Target, hydroxyisourate hydrolase: MSAGLTTHVLDTSQEGPASGVEVTLQRVDRSGETETLTAGTTNDDGRLDEPLLGPDEMESGTYQLVFDVGRYYRDGPGGSSFLETVPVRFVIDEPDEQYHVPLLLSPGGYTTYRGS

Starting antibody Fv: VH: QVQLQQSDAELVKPGASVKISCKASGYSFTDFPMHWAKQKPEQGLEWIGYINWDNGKTKYNEKFKGKATLTADKSSSTAYMQLNSLTSEDSAVYFCKRGLLGHWGQGTTLTVSS VL: DIQMTQSPASLSVSVGETVTITCRASENVAKRLAWYQQKQGKSPQLLVYAGYKLEDGVPSRFSGSGSGTQYSLKINSLQSEDFGSYYCQHSGKHRATFGGGTRLEIK

Co-folded model of the target and the binder:
């Protein structure tokens, strides 16, 4: 698979994948208004069972992933929920490429980037 | 607030053409395609096609190629669907729709009667 | 093009019952599957997207499930306002292909 949009959620405090994290994909217009395109819940590997966008769904534009990490933390061993949602807004300008946008979680922060 | 306002119901004769309008407000309409759907009683909803505002590109369900023509006017924030060579099979409610999910116009009833 | 086959075409049930409506796609739709409710004379209203996710404001008695080519909408403990028509929709590949619909009527 060459083109598409995927994610991976890792929980650095548990040193492994974050299972059961709800992820919503939105398209964002110039005024900042959003349109929901799809959603999914991370599996035991911290990944979605389907890509967020398949190759024939890729278009240029501004997108946002919204990770519901608050529920994940409340359901987890610590019960803490400092972070509630993590929005990640990004641009796809080459829709024939693969975009992988993982999230590395800790209770007090996160890292995201475009993976390879 | 996203709003899609469609033109009024039409009563037309077979063989004529009609142009249904859909005026958009409450969003940046050039960033989202406008879809159109047809609904006959007892036959459910059929996707007709879409138009991208920014480049004018269209995609049609094969069933509607030649029947429907989608256009858009950026200056008035209005999308249009023209239906040609009307027959009784074209009698239906037609909806415009912003994007893939949600945000529907109120529908335009077209009656083709001899 | 993707074909969406909905069943049953109609269903006659009483308030308080539980129903399941199914939708089969002609090919894998990768959970790009939505469910709509339509009352007579009204526009369709989104209930479920991504095969499972409830739209905000939709009662929890509605639920969606499925993957691949097979999807279901379940309505627990039907209320009088739930009667009407239901449609599945493929929401991927920049298309909005609909199923044939299910009319849910009071028995």
């Amino acid at each position: 698979m060459s083109a598409g949009l995927t994610t991976h959620v890792l929980d650095t405090s548990q040193e492994g994948p974050a299972s059961g994290v709800e992820v919503t994909l939105q398209r964002v217009d110039r005024s900042g208004e959003t349109e929901t395109l799809t959603a999914g819940t991370t599996n035991d590997d911290g990944r979605l069972d389907e890509p967020l966008l398949g190759p024939d769904e890729m278009e240029s534009g501004t997108y946002q992933l919204v990770f519901d990490v608050g529920r994940y933390y409340r359901d987890g061993p610590g019960g803490s929920s400092f972070l509630e949602t993590v929005p990640v807004r990004f641009v796809i300008d080459e829709p024939d490429e693969q975009y992988h946008v993982p999230l590395l979680l800790s209770p007090g922060g996160y890292t995201t980037y475009r993976g390879s | 607030q996203v709003q899609l306002q469609q033109s009024d119901a039409e009563l037309v004769k077979p063989g004529a053409s009609v142009k249904i309008s859909c005026k958009a407000s409450g969003y940046s309409f050039t960033d989202f395609p406008m879809h159109w759907a047809k609904q006959k009683p007892e036959q459910g909803l059929e996707w007709i096609g879409y138009i991208n505002w920014d480049n004018g590109k269209t995609k049609y369900n094969e069933k509607f190629k030649g029947k429907a023509t989608l256009t858009a006017d950026k200056s008035s924030s209005t999308a249009y669907m023209q239906l040609n060579s009307l027959t009784s099979e074209d009698s239906a409610v037609y909806f415009c729709k912003r994007g893939l999910l949600g945000h529907w116009g109120q529908g335009t009833t077209l009656t083709v009667s001899s | 093009d993707i074909q969406m086959t909905q069943s049953p075409a109609s269903l006659s049930v009483s308030v308080g019952e539980t129903v399941t409506i199914t939708c089969r796609a002609s090919e894998n739709v990768a959970k790009r599957l939505a469910w709509y409710q339509q009352k007579q004379g009204k526009s369709p209203q989104l209930l479920v997207y991504a095969g499972y996710k409830l739209e905000d404001g939709v009662p929890s008695r509605f639920s969606g499930s499925g993957s691949g080519t097979q999807y279901s909408l379940k309505i627990n403990s039907l209320q009088s306002e739930d009667f009407g028509s239901y449609y599945c929709q493929h929401s991927g590949k920049h298309r909005a292909t609909f199923g044939g619909g299910t009319r849910l009527e009071i028995k």

The site on the target is strongly acidic. It spans strands bearing Glu22, Asp29 and the stretch from Glu33 to Thr41, and loops bearing Arg30, Glu50, Asp56, Glu57 and Glu59. Antibody residues are marked heavy or light and numbered sequentially along each chain; unmarked residues are the target's.

However plausible, all structures and binding effects here are computed, not measured. Each variant is made from and compared with the reference, the best design so far, and only an improvement is carried forward.

Problem: What do Y49R in the light framework and K93S in light CDR3 do together?

Solution: Predicted affinity falls sharply. In the reference, light Tyr49 rests against Thr36 and light Lys93 forms a salt bridge with Asp56. The variant cannot be placed reliably on the target, so its contacts are unknown, and neither mutation can be singled out.

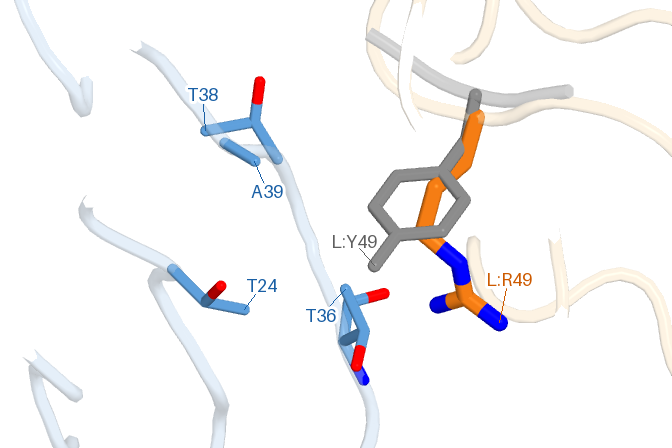
Light Y49R, overlaid on the reference pose near target Thr36 and Thr38, with the old side chain gray, the new one orange and target residues blue. In every panel, a dashed line is a polar contact in that particular model; some don't hold up in repeat predictions, and the text doesn't count them.

Problem: How do S28I and F32Q fare in heavy CDR1?

Solution: They are predicted to be harmless, without being helpful. Heavy Ile28 trades serine's backbone hydrogen bond to Asp29 for contact with Ser31. Heavy Gln32 keeps the ring's contacts with Arg27 and Glu35 but not Asp29. A new salt bridge from heavy Arg98 to Asp29 may compensate.

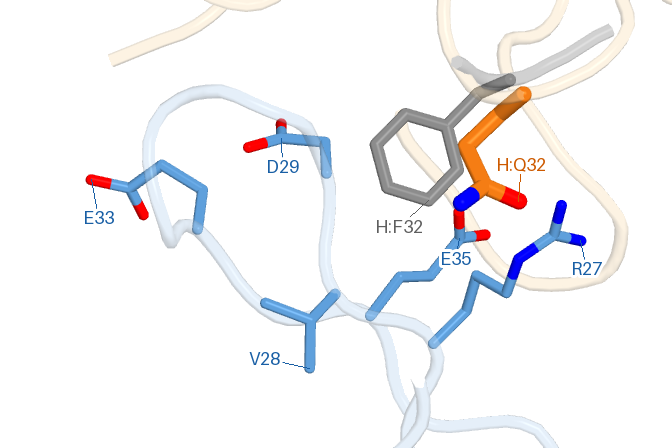
Heavy F32Q beside target Arg27, Asp29 and Glu35.

Problem: What follows from R32L in light CDR1?

Solution: It is computed to be highly unfavorable. Light Arg32 donates hydrogen bonds to the backbone of Pro51 and Leu52 and pairs with the charge of Glu57. Leucine's side chain can do neither, which may be why no dependable binding mode emerges.

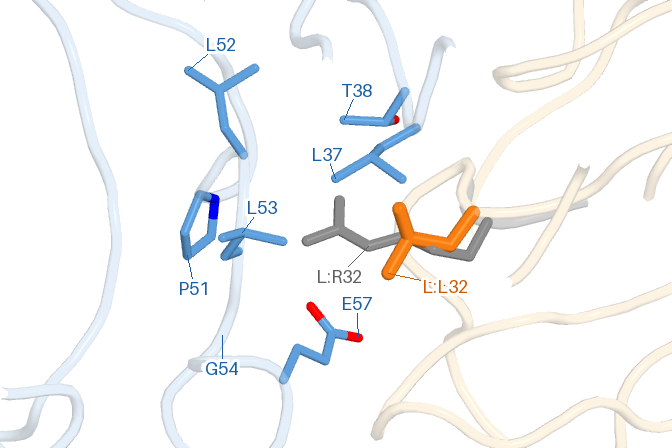
Light R32L with target Pro51, Leu52 and Glu57.

Problem: What is the effect of G99R with L101I in heavy CDR3?

Solution: The pair is predicted to diminish binding. Heavy Arg99 meets Glu35 more closely than glycine does, while heavy Ile101 remains as marginal as leucine. However, heavy Leu100 loses its backbone hydrogen bond to Glu35, light Ala50 leaves Thr38, and light Lys93 loses its salt bridge. These losses apparently outweigh the new contact.

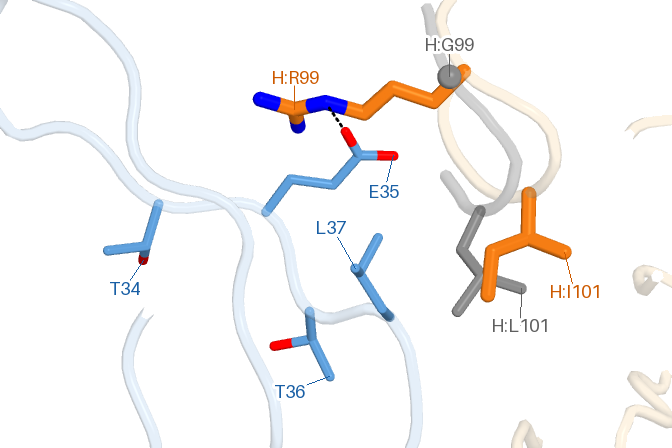
Heavy G99R and L101I along target Thr34 to Leu37.

Problem: What happens when heavy D31G accompanies light R32L, each in its chain's CDR1?

Solution: Predicted affinity falls steeply. Heavy Gly31 gives up aspartate's salt bridge and hydrogen bond with Arg30, and light Leu32 lies against Thr36 instead of holding Pro51, Leu52 and Glu57. The antibody shifts on the target, plausibly because both chains lose a charged anchor.

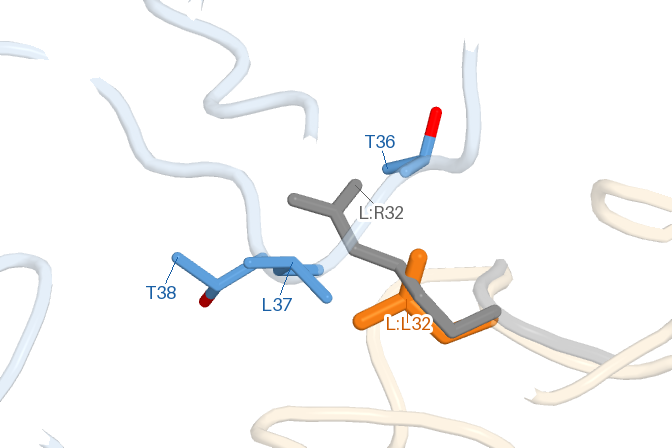
Light R32L near target Thr36, Leu37 and Thr38, with the reference overlaid on the new pose.

Problem: How does R32M in light CDR1 compare with the reference?

Solution: It is predicted to be very harmful, and the complex has no trustworthy arrangement. Methionine is long and flexible but lacks arginine's charge and hydrogen bond donors, so reach alone seems insufficient for Pro51, Leu52 and Glu57.

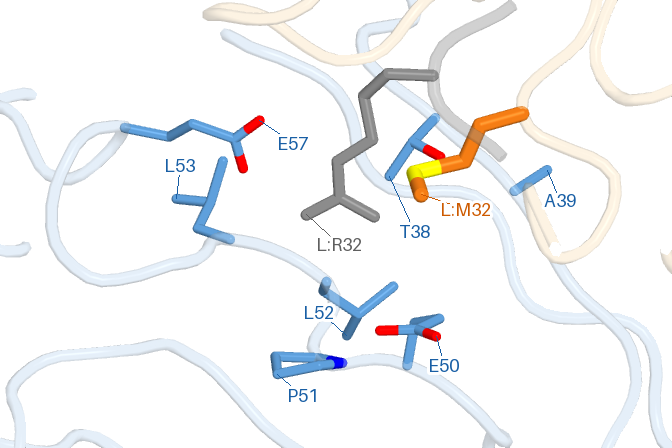
Light R32M with target Pro51, Leu52 and Glu57.

Problem: What does Y49L do in the light framework?

Solution: Predicted affinity rises, and this variant becomes the reference. Light Leu49 keeps tyrosine's contact with Thr36 and takes over Thr38 from light Ala50. Heavy Leu101 gains a backbone hydrogen bond to Glu35, and heavy Tyr27 meets Glu33. A smaller nonpolar side chain may suit the threonine methyl groups and let the strand settle closer.

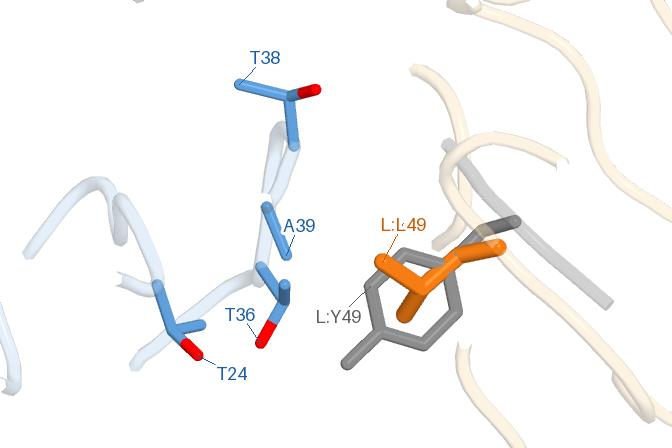
Light Y49L beside target Thr36 and Thr38.

Problem: What comes of R98Y and L101Y in heavy CDR3?

Solution: Predicted affinity holds about level. Heavy Tyr98 loses arginine's hydrogen bond to the Thr34 backbone, while heavy Tyr101 still bonds to Glu35 through its own backbone, which needs no particular side chain. Gains and losses elsewhere appear to cancel.

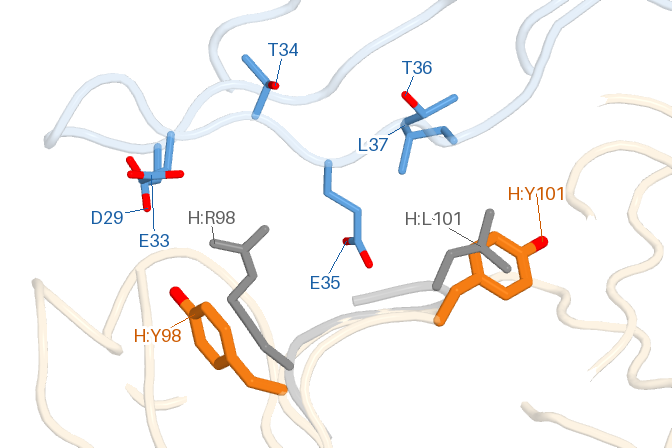
Heavy R98Y and L101Y near target Asp29, Thr34 and Glu35.

Problem: How do A30G in light CDR1 and K53L in light CDR2 fare?

Solution: Together they are computed to be strongly unfavorable. Light Gly30 lacks the methyl group that meets Glu50, and light Leu53 cannot keep lysine's salt bridge with Glu22. Removing that charge partner is a likely cost, though the mutations are not tested separately.

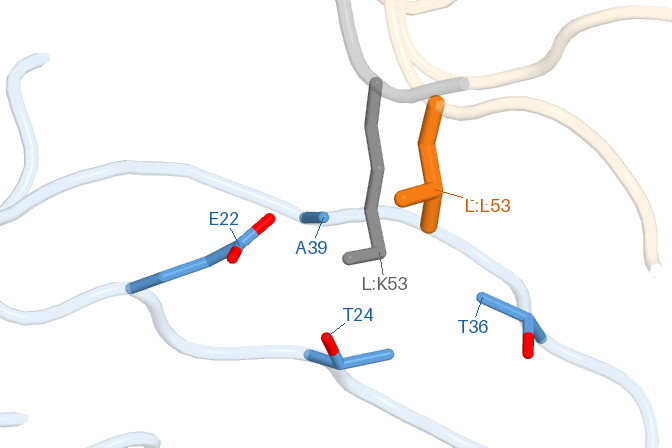
Light K53L near target Glu22 and Ala39.

Problem: What do G92R and K93G do in light CDR3?

Solution: They are predicted to boost binding, and both join the reference. Light Gly93 keeps the backbone hydrogen bond to Glu57 but loses the salt bridge with Asp56, while light Arg92 only grazes these acids. The contacts do not explain the gain, though arginine does preserve the loop's positive charge.

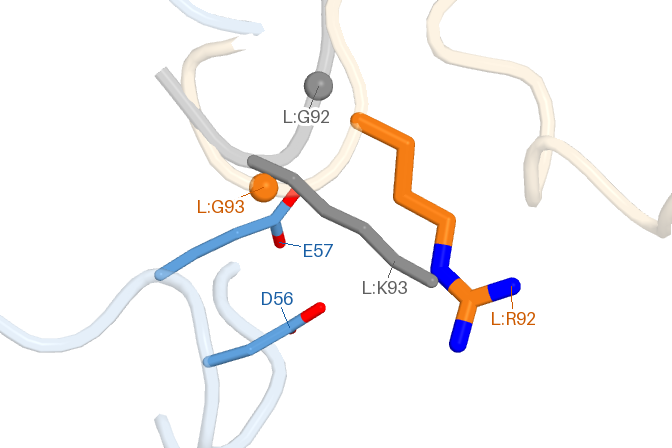
Light G92R and K93G beside target Asp56 and Glu57.

Problem: What is the result of R98N in heavy CDR3?

Solution: The mutation is predicted to be harmless but brings no gain. In this reference heavy Arg98 only skims Thr34 and Glu35, so little seems lost when asparagine makes no lasting contact.

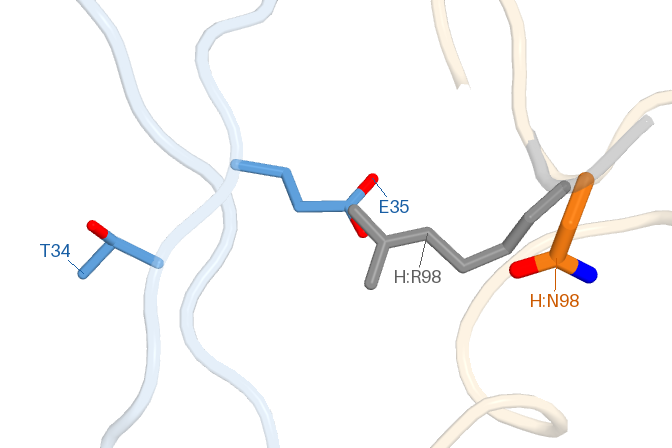
Heavy R98N near target Thr34 and Glu35.

Problem: How does M34I in heavy CDR1 combine with H94Y in light CDR3?

Solution: The combination is predicted to be helpful and becomes the reference. Like histidine, light Tyr94 bonds to the Glu57 backbone and lies against Glu57 and Glu59. Heavy residue 34 stays off the target, but nearby heavy Phe32 gains contact with Glu33. Either the larger ring or an indirect adjustment of heavy CDR1 could be responsible.

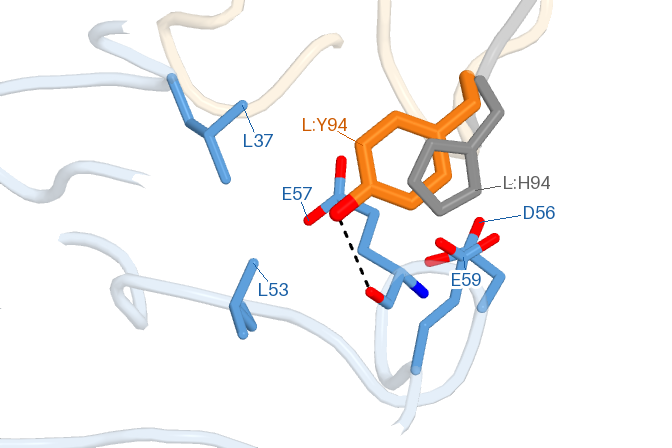
Light H94Y beside target Glu57 and Glu59.

Problem: What happens with F32Y in heavy CDR1 and the reversion R92G in light CDR3?

Solution: Predicted affinity falls a long way. Heavy Tyr32 retains Asp29 and Glu35 but loses phenylalanine's contacts with Arg27, Glu33 and Thr34. Light Gly92 removes a positive charge near Asp56 and Glu57. Hydrogen bonds from heavy Leu100 to Glu35 and light Arg32 to Leu52 also disappear. Either mutation could bear the cost.

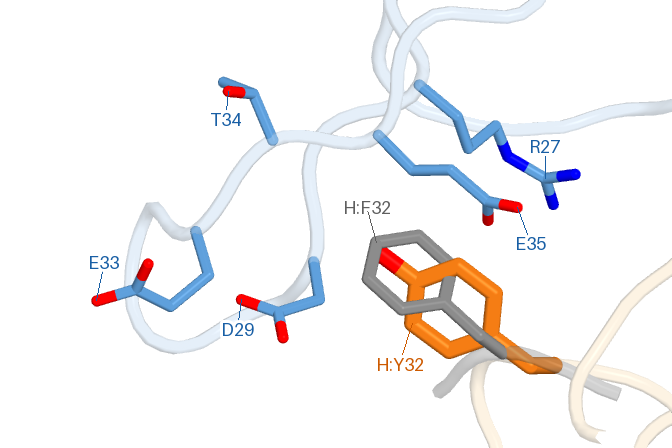
Heavy F32Y among target Arg27, Asp29, Glu33 and Glu35.

Problem: What does R32L in light CDR1 do in the current reference?

Solution: It is predicted to diminish binding severely. Light Leu32 touches Thr38 and Glu57, but the salt bridge and the bonds to Pro51 and Leu52 are gone. New backbone hydrogen bonds from heavy Leu101 and heavy Gly102 to Glu35 apparently cannot replace them.

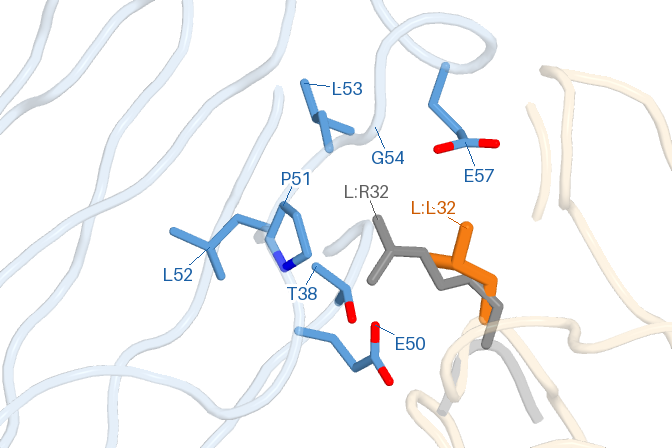
Light R32L among target Thr38, Pro51, Leu52 and Glu57.

Problem: What is the effect of Y52F in light CDR2?

Solution: Predicted affinity is essentially unchanged, and the reference keeps tyrosine. Light Phe52 loses the hydrogen bond to Glu22 yet still covers Glu22, Ala39 and Gly40, suggesting that the hydroxyl adds little.

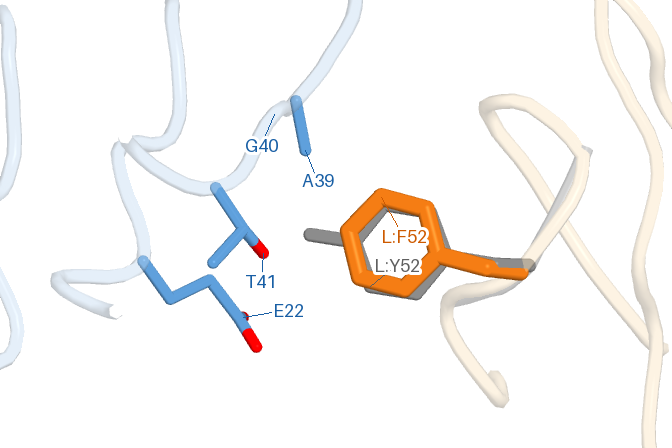
Light Y52F beside target Glu22, Ala39 and Gly40.

Problem: How do A30V and K31E fare in light CDR1?

Solution: This variant is computed to be very unfavorable. Light Val30 meets Glu50 as alanine does, and light residue 31 makes only glancing contact before and after. Turning its charge negative near Asp49 and Glu50 may cause repulsion, which acts without close contact, although valine could also contribute.

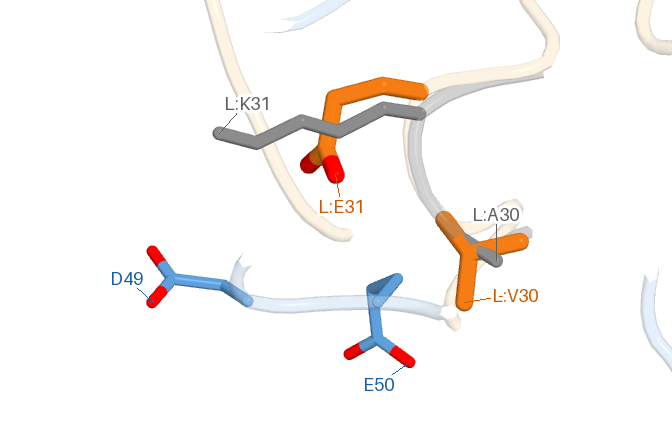
Light A30V and K31E near target Asp49 and Glu50.

Problem: What follows from Y52K in light CDR2?

Solution: It is predicted to be harmful. Light Lys52 forms a hydrogen bond with Thr41 instead of pairing with Glu22, and the ring's contacts with Glu22, Ala39 and Gly40 vanish. Since phenylalanine is tolerated, the flat aromatic surface is probably what matters.

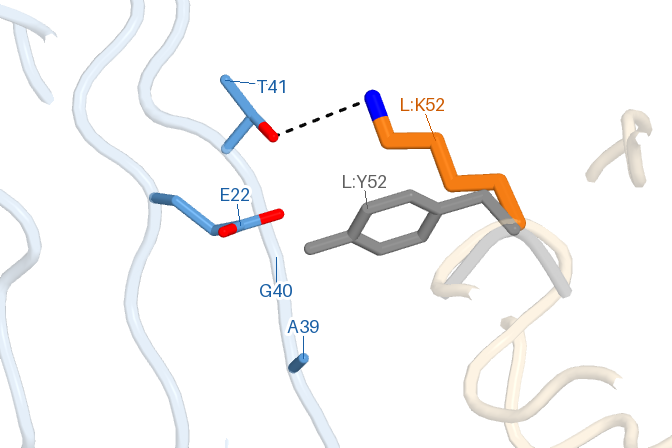
Light Y52K with target Glu22, Ala39, Gly40 and Thr41.

Problem: What does S91H do in light CDR3?

Solution: It is computed to be neutral, so the reference stands. Serine only brushes Glu57, and histidine adds just a faint contact with Leu37. A new salt bridge from heavy Asp54 to Arg30 brings no evident net benefit.

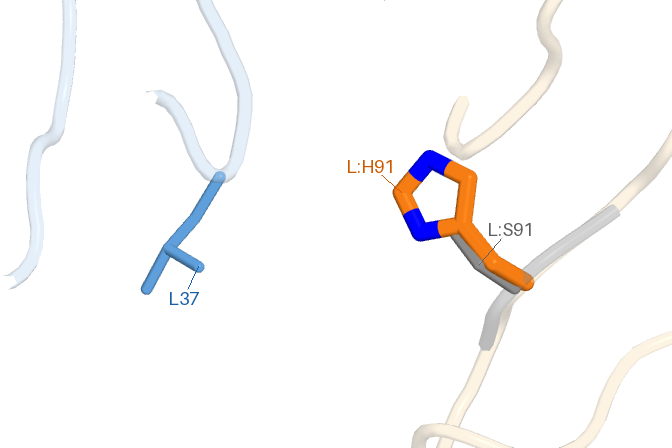
Light S91H near target Leu37.

The best design carries heavy M34I and light Y49L, G92R, K93G and H94Y. Its modelled interface is well defined, and its predicted binding is far better than that of the starting antibody.

Final sequence: VH: QVQLQQSDAELVKPGASVKISCKASGYSFTDFPIHWAKQKPEQGLEWIGYINWDNGKTKYNEKFKGKATLTADKSSSTAYMQLNSLTSEDSAVYFCKRGLLGHWGQGTTLTVSS VL: DIQMTQSPASLSVSVGETVTITCRASENVAKRLAWYQQKQGKSPQLLVLAGYKLEDGVPSRFSGSGSGTQYSLKINSLQSEDFGSYYCQHSRGYRATFGGGTRLEIK

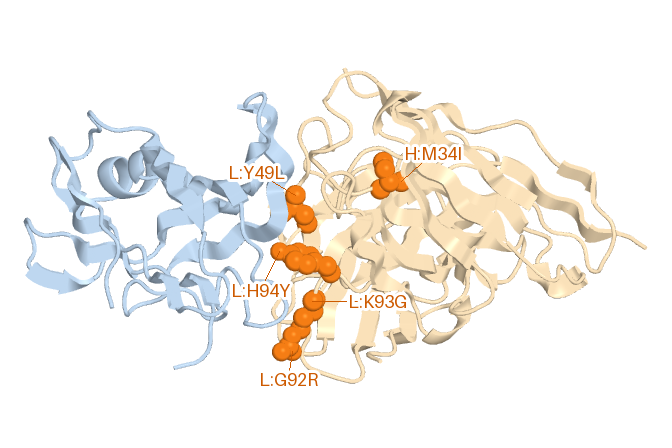
The final complex, with the target pale blue, the antibody pale orange and side chains that differ from the start as orange spheres.

Against this target, the predictions favor positive charge facing the acids. The clearest need is light Arg32, which engages Glu57 and the backbone of Pro51 and Leu52. Light Lys53 at Glu22, light Lys31 near Asp49 and Glu50, and light Arg92 near Asp56 also look worth keeping, though that evidence comes from paired mutations.

Along the strands, they favor leucine at light 49 beside Thr36 and an aromatic ring at light 52 over Ala39 and Gly40. With less certainty, they support heavy Phe32 across Arg27 and Glu33 to Glu35, heavy Asp31 opposite Arg30, and light Gly93 and light Tyr94 at Glu57. Heavy 28, heavy 98 and light 91 appear more forgiving.

They disfavor nonpolar replacements for light Arg32 and lysine in place of the light 52 ring. Judging from paired mutations, it is also best to avoid an acid at light 31 and changes that break the backbone hydrogen bond from heavy Leu100 to Glu35.